Side-chain replacements in a minibinder against cellular retinoic acid-binding protein 1

The target, cellular retinoic acid-binding protein 1: MPADYNGRWEMVTNENFEEVMKALDIDFATRKIASHLHQTKVIVQKGDKFETQTLSTFRNYEVNFTIGEEFEEQTKALDNRKVMTLVTWDGDKLVCVQRGEKANRGWKQWIEGDLLHLEITALDKVCKRALQALATLLHLLFQVHHLFCHHSLVEVSQNPKSRQNPRRGP

The starting binder, 83 residues long: SAQEFIRRVIDALKRAVPMPLEEFVRVLRRLVAEVREYLRTHPLTPQDRASLEEMLRQLEEQLREYERRLRAARAASGGGSNQ

Computed backbone of the complex, before any changes:
């Protein structure tokens, strides 16, 4: 397994998505809604088999694939086109080609540090998206609490009078 | 939905961040119990089940560490007041 994409990934940046949507002939009203949506990507990976969901308050999209096995995809949550989709490994990166009406359609996905990067292309337009793992967010919340507790314990240790005050006991 | 439940768990943790150790541990115990119950009682997609199972694993790992810290903090306070 060249890389482990398993996880729940929360979108943190989404550059130039409107231009990709224009290239795919998405109507103005939908583009304005979609440009401001928070998206969550959930990936279950077992070897070369992937079960994926893209979740938002507007639309959800599920696509499942096996590396190297071309399949017909209907892009229901976006432009609702039929494409022939093939996902392959390029080292530790996923590379997807979507053959159909629109030229140069596909995406690339890779992990760099704690971020999942997604690059979406159609015609001459490119969207760059970054997502943060839910597990990393949880870890950060616990680290921040740890700092609060350490700061409080240090203040109490550096002020011995507070230990002798009438609020003794649990 | 599973997504709404996950968000409620995250929000509860965020609200608990400024709490003292003992209160935070009580929140963490409750959240662990809630995630366990949700996993037992709700039909879930494979993706949502995997997300909740990983969340539970992480919460349980943290709860074990926090329980240890709480016991140590109580021993330090009790030793000063009851010796």
């Amino acid at each position: 397994m060249p890389a482990d994409y398993n996880g729940r990934w929360e979108m943190v940046t989404n550059e130039n998505f409107e231009e990709v949507m224009k290239a795919l002939d998405i109507d103005f009203a939908t583009r304005k809604i979609a440009s401001h949506l928070h998206q969550t990507k959930v990936i279950v990976q077992k070897g070369d088999k992937f079960e994926t969901q893209t979740l938002s308050t507007f639309r959800n999209y599920e696509v499942n694939f096996t590396i190297g096995e071309e399949f017909e995809e209907q892009t229901k949550a976006l432009d609702n086109r039929k494409v022939m989709t093939l996902v392959t490994w390029d080292g530790d990166k996923l590379v997807c080609v979507q053959r159909g009406e629109k030229a140069n359609r596909g995406w690339k996905q890779w992990i760099e540090g704690d971020l999942l990067h997604l690059e979406i292309t159609a015609l001459d337009k490119v969207c760059k998206r970054a997502l943060q793992a839910l597990a990393t967010l949880l870890h950060l919340l616990f680290q921040v609490h740890h700092l609060f507790c350490h700061h409080s314990l240090v203040e109490v240790s550096q002020n011995p009078k507070s230990r002798q005050n009438p609020r003794r006991g649990p | 939905s599973a997504q709404e439940f996950i968000r409620r768990v995250i929000d509860a943790l965020k609200r608990a961040v400024p709490m003292p150790l003992e209160e935070f541990v009580r929140v963490l115990r409750r959240l662990v119990a809630e995630v366990r119950e949700y996993l037992r009682t709700h039909p879930l997609t494979p993706q949502d089940r995997a997300s909740l199972e990983e969340m539970l694993r992480q919460l349980e790992e943290q709860l074990r560490e926090y329980e240890r810290r709480l016991r140590a903090a109580r021993a330090a306070s009790g030793g000063g007041s009851n010796q």

The target site has a largely hydrophobic helical stretch, from Leu134 to Cys149, and a more polar area made of strand residues such as Arg8, Glu10, Thr40 and Leu55 and the loop residue His38. Every structure and binding outcome here is computed, not measured. Each candidate is made from, and compared with, the best design so far, called the parent.

1. Problem: Gain, loss or no change in predicted binding from D48Q? Solution: A large loss. Asp48, in the binder's third helix, forms a salt bridge with target Arg8. Glutamine is still polar but has no charge, and the candidate cannot be placed reliably on the target. The charge pairing probably helps anchor this helix.

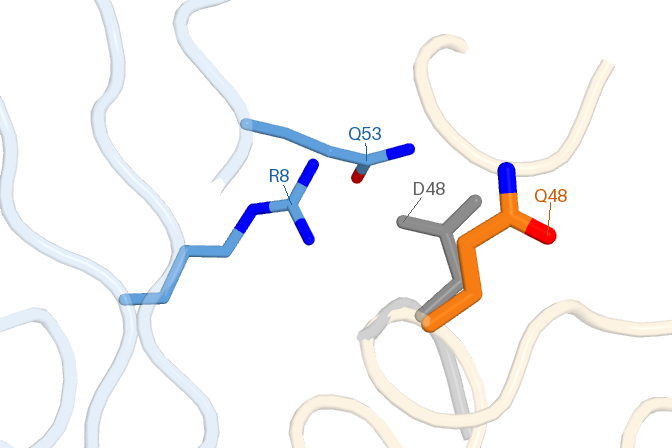
D48Q overlaid on the parent's pose near target Arg8 and Gln53, with the old side chain gray, the new one orange and target residues blue. Throughout, dashed lines are the polar contacts of just the one model drawn; the text goes by what most predictions agree on, which may be fewer bonds.

2. Problem: What verdict would you give L21M for binding the target? Solution: Neutral; predicted binding is about flat. Leucine and methionine at this position in the binder's second helix both rest against target Cys149, so either hydrophobic chain seems to serve. Elsewhere, binder Ile10 reaches target Leu137, while binder Tyr66 leaves target Phe142. The parent stays.

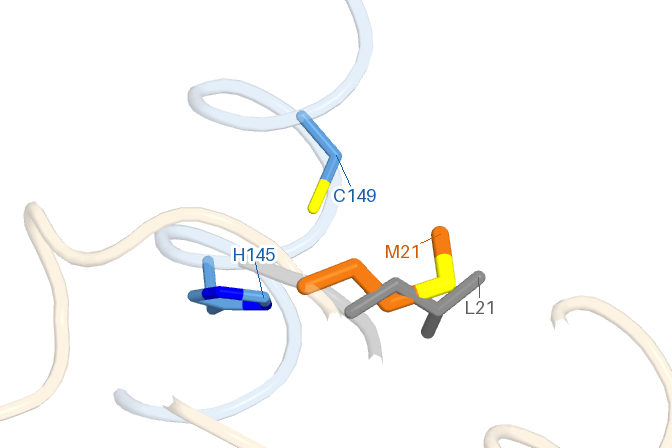
L21M beside target His145 and Cys149.

3. Problem: Is predicted binding better after Q47E/E65S, or not? Solution: It is much worse, with no dependable docking. Both positions lie in the binder's third helix, where Glu65 has no lasting target contact and Gln47 lies against target Val42, Val44, Glu51 and Gln53. A negative charge beside those valines and a glutamate may be costly, though the replacements are not tested separately.

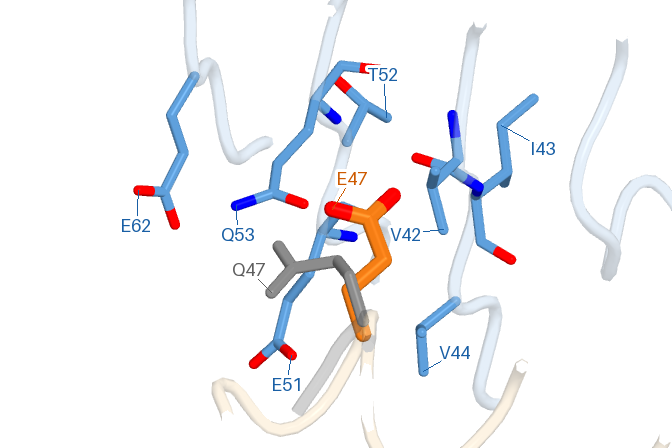
Q47E superimposed on the parent's pose, near target Val42, Val44, Glu51 and Gln53.

4. Problem: Does L13M/F24N make this a better or a worse binder in the prediction? Solution: A far worse one, whose position on the target is uncertain. Binder Leu13, in the first helix, touches target Phe142, and binder Phe24, in the second, touches Phe142 and His145. Methionine is more flexible than leucine, and asparagine puts a small amide where a ring was. Either could loosen this hydrophobic cluster.

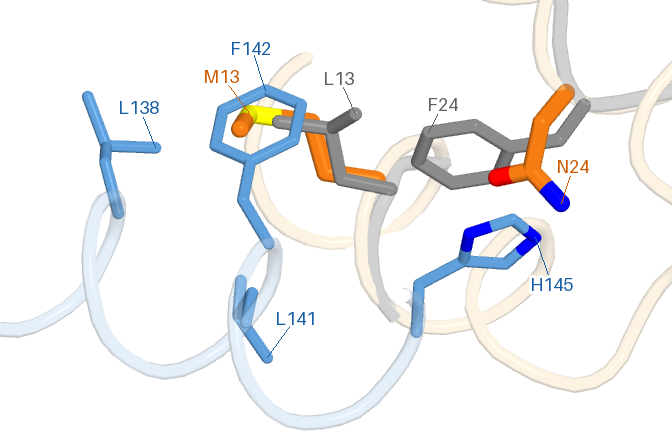
L13M/F24N laid onto the parent's pose, with target Leu138, Leu141, Phe142 and His145.

5. Problem: Explain whether the Q3N candidate gains or loses predicted affinity compared with the parent. Solution: It gains. Near the start of the binder's first helix, asparagine keeps glutamine's hydrogen bonds to target Arg8 and Thr40 and adds contact with target Leu55. Binder Arg7 now forms a salt bridge with target Glu10 and meets His38. Binder Ile10 shifts from target Leu138 to Leu137, while binder Gln47 and Gln58 lose some packing. The shorter amide may seat the helix more snugly against the strands. This becomes the parent.

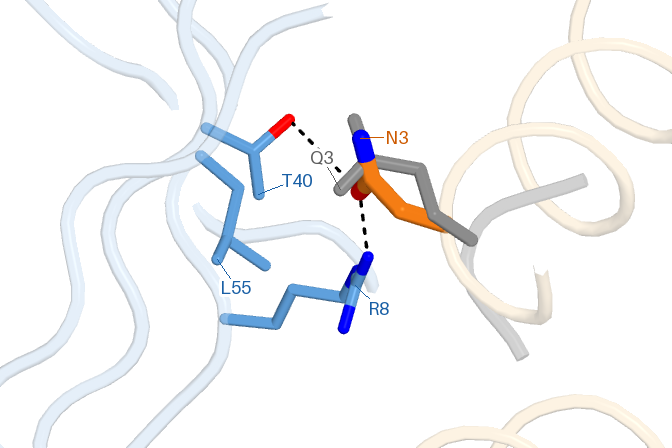
Q3N with target Arg8, Thr40 and Leu55.

6. Problem: Determine whether the S51D candidate retains, exceeds or falls short of the parent's predicted binding. Solution: It exceeds it. In the parent, Ser51 of the binder's third helix only grazes target Arg8. Aspartate lies against that arginine and forms a salt bridge, joining binder Asp48 one turn away. The added attraction apparently outweighs a lost hydrogen bond from binder Gln58 to the backbone of target His139. S51D is carried forward.

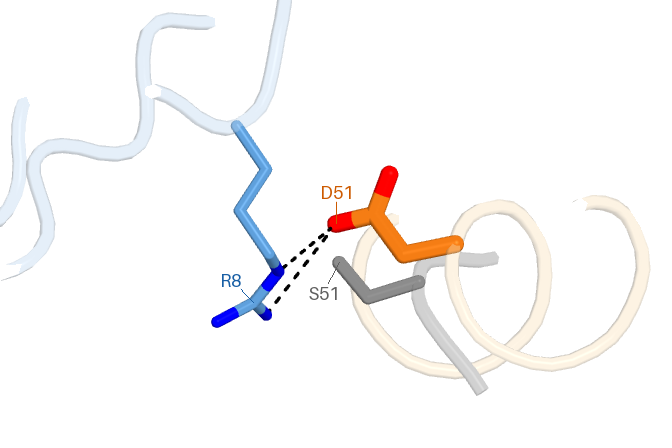
S51D next to target Arg8.

7. Problem: Gain, loss or no change in modelled binding from R7Q/Y66S? Solution: A gain. In the binder's first helix, Arg7 has a salt bridge to target Glu10 and a hydrogen bond to His38; glutamine hydrogen-bonds to both and also to Thr40. An amide, which can donate and accept, plausibly suits this mixed polar patch. In the third helix, Ser66 gives up tyrosine's contacts with target Phe142 and His145. Binder Phe24 and Leu28 also lose their packing on Phe142, while binder Val17 gains target Leu141. Neither replacement can be credited alone, and both enter the parent.

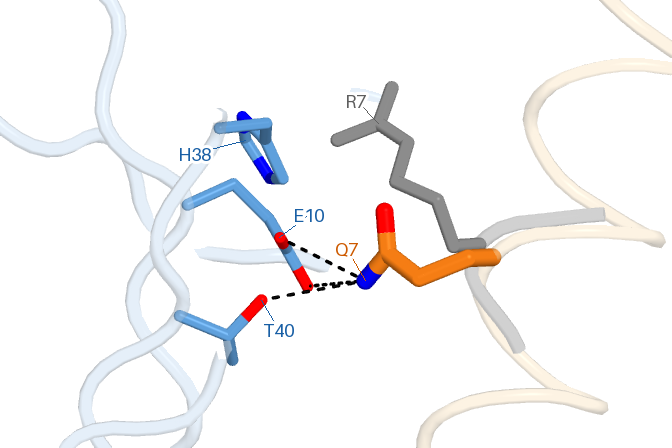
R7Q among target Glu10, His38 and Thr40.

8. Problem: What verdict would you give N3Q/Q7R for binding the target? Solution: Strongly unfavourable; predicted binding drops. Binder Gln3 keeps asparagine's links to target Arg8 and Leu55 and also engages Thr40. Binder Arg7, however, merely brushes target His38, Thr40 and residues 55 to 57, and the hydrogen bonds of Gln7 are gone. Arginine does reach target Glu10 in earlier parents carrying Asn3, so its fit probably depends on its surroundings.

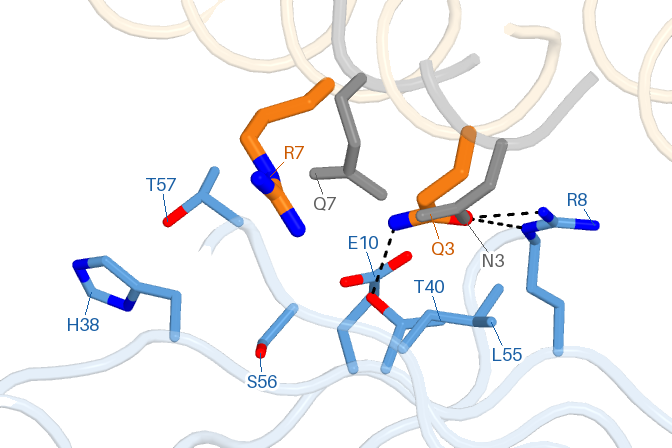
N3Q/Q7R with target Arg8, Glu10, His38, Thr40, Leu55, Ser56 and Thr57.

9. Problem: Is binding expected to be better after Q7F/A16V, or not? Solution: No, it is far worse, and no trustworthy complex emerges. Phenylalanine cannot make the hydrogen bonds from binder Gln7 to target Glu10, His38 and Thr40. Binder Ala16, further along the first helix, hardly meets target His145, and valine is bulkier and less suited to helices. The lost polar bonds are a likely cause, but valine may contribute.

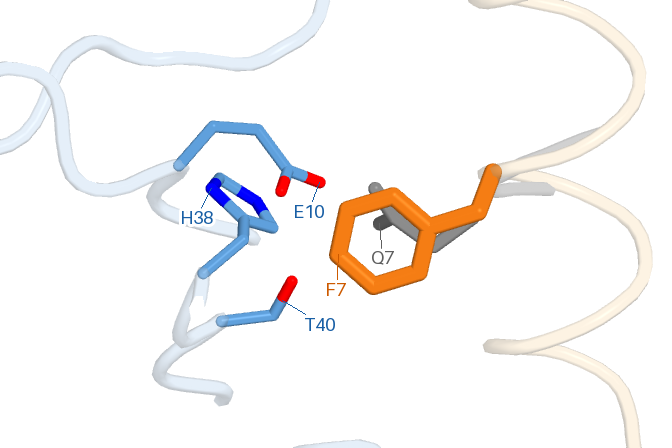
Q7F overlaid on the parent's pose, facing target Glu10, His38 and Thr40.

10. Problem: Would you expect N3V/I6K to give a better or a worse binder? Solution: A much worse one, by prediction. Binder Val3 loses asparagine's hydrogen bond to target Arg8 and its contact with Leu55. One turn along, Ile6 lies against Arg8, and lysine brings a like charge close to it. Binder Gln7 also loses its bonds to target Glu10 and Thr40, and binder Ile10 leaves Glu10. Repulsion and lost hydrogen bonding may together unseat this end of the helix.

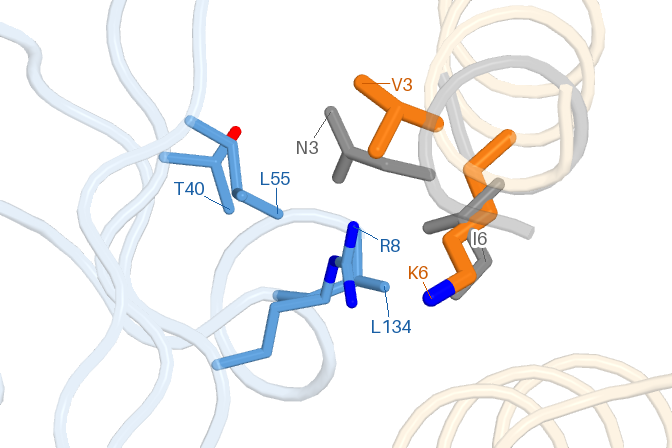
N3V/I6K near target Arg8, Thr40, Leu55 and Leu134.

11. Problem: Explain whether the L13Y candidate gains or loses computed affinity relative to the parent. Solution: It loses a great deal, and its binding mode is unresolved. Binder Leu13 sits against target Phe142, where tyrosine's larger ring and polar hydroxyl may not fit. Methionine here also fares badly, though only alongside F24N, so leucine's particular shape may matter.

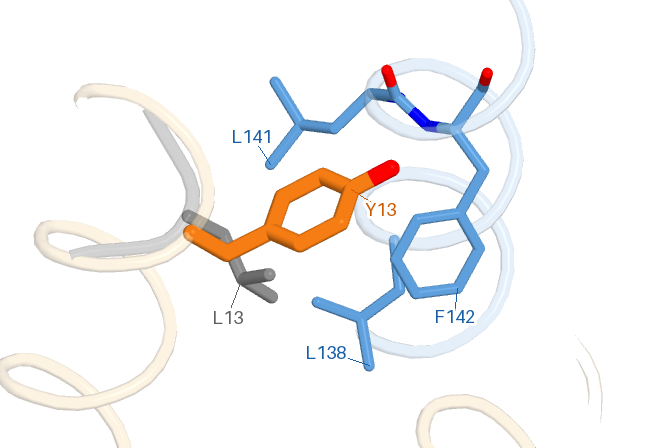
L13Y superimposed on the parent's pose, with target Leu138, Leu141 and Phe142.

12. Problem: Determine whether N3W/Q58F retains, exceeds or falls short of the parent's modelled binding. Solution: It falls far short. Binder Trp3 hydrogen-bonds to target Thr40 and spreads over Leu55, Ser56 and Thr57, but loses Arg8. In the binder's third helix, Phe58 touches target Leu138, His139 and Phe142, giving up glutamine's hydrogen bond to the backbone of Ala135. Binder Phe24 and Leu28 regain Phe142, the backbone bond to target His145 moves from binder Met19 to Val17, and binder Met55 leaves target Leu134. The added packing seemingly cannot offset the lost polar anchors, though neither replacement is isolated.

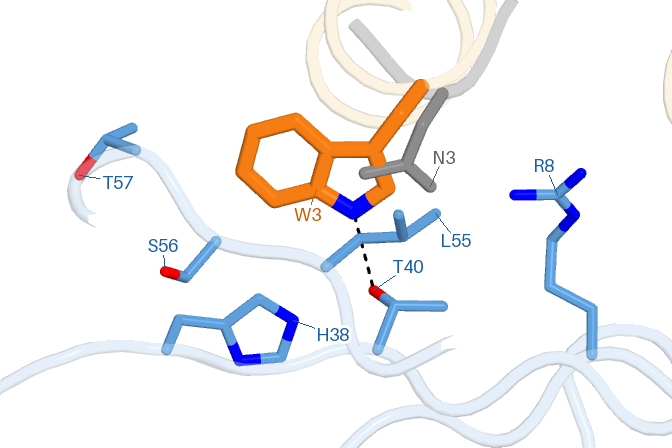
N3W with target Arg8, His38, Thr40, Leu55, Ser56 and Thr57.

13. Problem: Gain, loss or no change in predicted binding from I10G? Solution: A large loss, with no convincing placement on the target. Binder Ile10, midway along the first helix, fits against target Glu10, Leu134 and Leu137. Glycine removes the side chain and makes the backbone more flexible, probably leaving both a gap and a weaker helix.

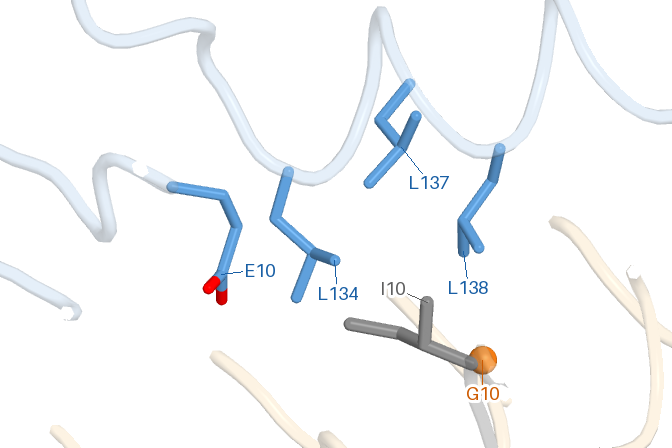
I10G laid onto the parent's pose, near target Glu10, Leu134, Leu137 and Leu138.

14. Problem: What verdict would you give V17T for binding the target? Solution: Very unfavourable; predicted binding falls, and the docking becomes uncertain. Binder Val17, at the end of the first helix, nestles among target Leu141, Val144 and Phe148. Threonine has nearly the same shape but trades a methyl for a hydroxyl, which suggests that this spot needs a nonpolar surface.

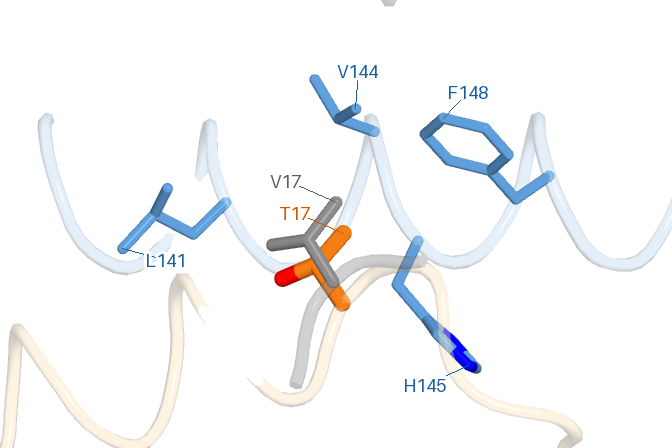
V17T overlaid on the parent's pose, with target Leu141, Val144, His145 and Phe148.

15. Problem: Is modelled binding better after P20I/R69E, or not? Solution: It is much worse, and the candidate finds no reliable orientation. Binder Arg69, in the third helix, lies along target His146 and hydrogen-bonds to it; glutamate is shorter and oppositely charged. Binder Pro20 only skims target His145, but may stiffen the loop beside Met19, whose backbone bonds to that histidine. Either replacement could be responsible.

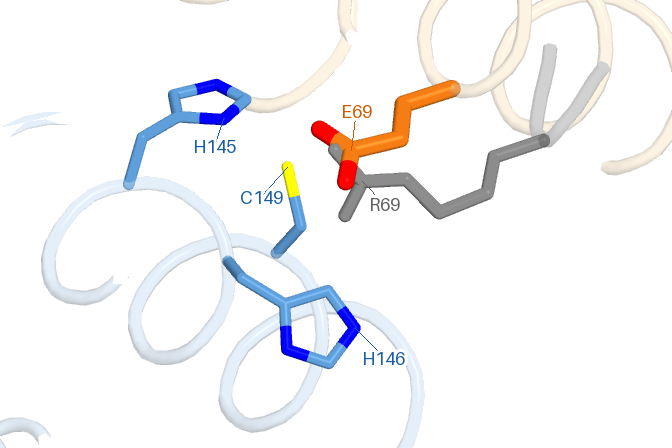
R69E superimposed on the parent's pose, near target His145, His146 and Cys149.

16. Problem: Does L28H/E54L yield a better or a worse binder in the prediction? Solution: A far worse one, with no well-defined complex. Binder Leu28, in the second helix, has only glancing contact with target Phe142, as does Glu54, in the third, with target Ala135. These contacts do not explain the result. A polar histidine might disturb packing between the binder's own helices.

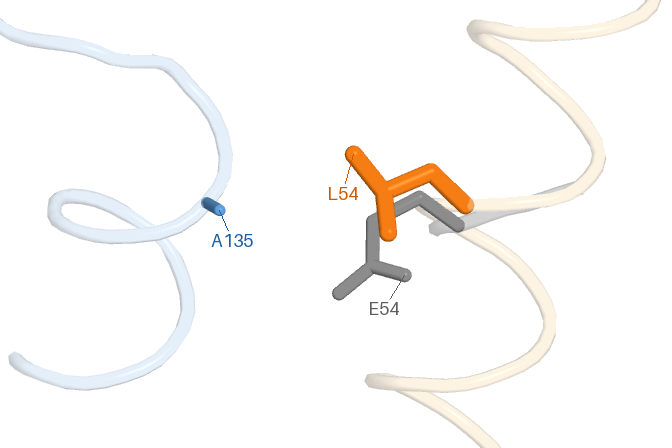
E54L laid onto the parent's pose beside target Ala135.

The best design is candidate 7, which carries Q3N/R7Q/S51D/Y66S. It is predicted to bind far better than the starting design, through a confidently modelled interface.

Its sequence: SANEFIQRVIDALKRAVPMPLEEFVRVLRRLVAEVREYLRTHPLTPQDRADLEEMLRQLEEQLRESERRLRAARAASGGGSNQ

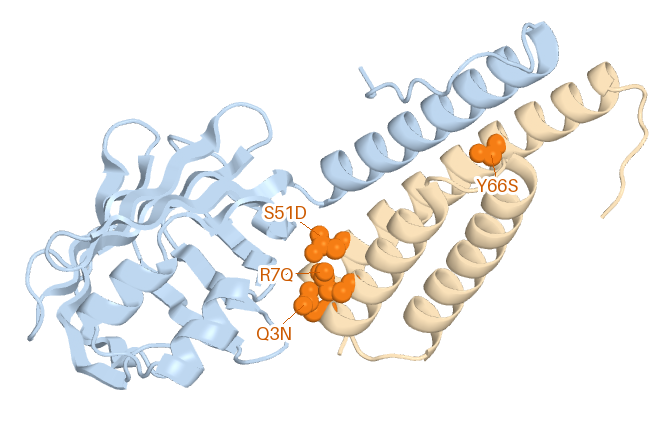
The whole final complex, with the target pale blue, the binder pale orange and the side chains that differ from the start as orange spheres.

On the target's polar side, the predictions favour aspartates at binder positions 48 and 51 to pair with target Arg8, and a short amide, Asn3, to hydrogen-bond to it. Binder Gln7 suits target Glu10, His38 and Thr40, although its gain comes together with Ser66. Along the target's helical stretch, they favour nonpolar side chains at binder positions 10, 13 and 17: isoleucine against target Leu134 and Leu137, leucine against Phe142, and valine against Leu141, Val144 and Phe148. The best design also keeps binder Gln58 bonded to target Ala135, and binder Met19, Phe24 and Arg69 against target His145 and His146. Binder position 21 accepts leucine or methionine.

The predictions argue against neutralising binder Asp48 and against Tyr13, Gly10 or Thr17. On weaker evidence from paired replacements, they also disfavour a positive charge beside target Arg8, a negative one at binder position 47 or 69, and hydrophobic side chains in place of the binder's amides at positions 3, 7 and 58.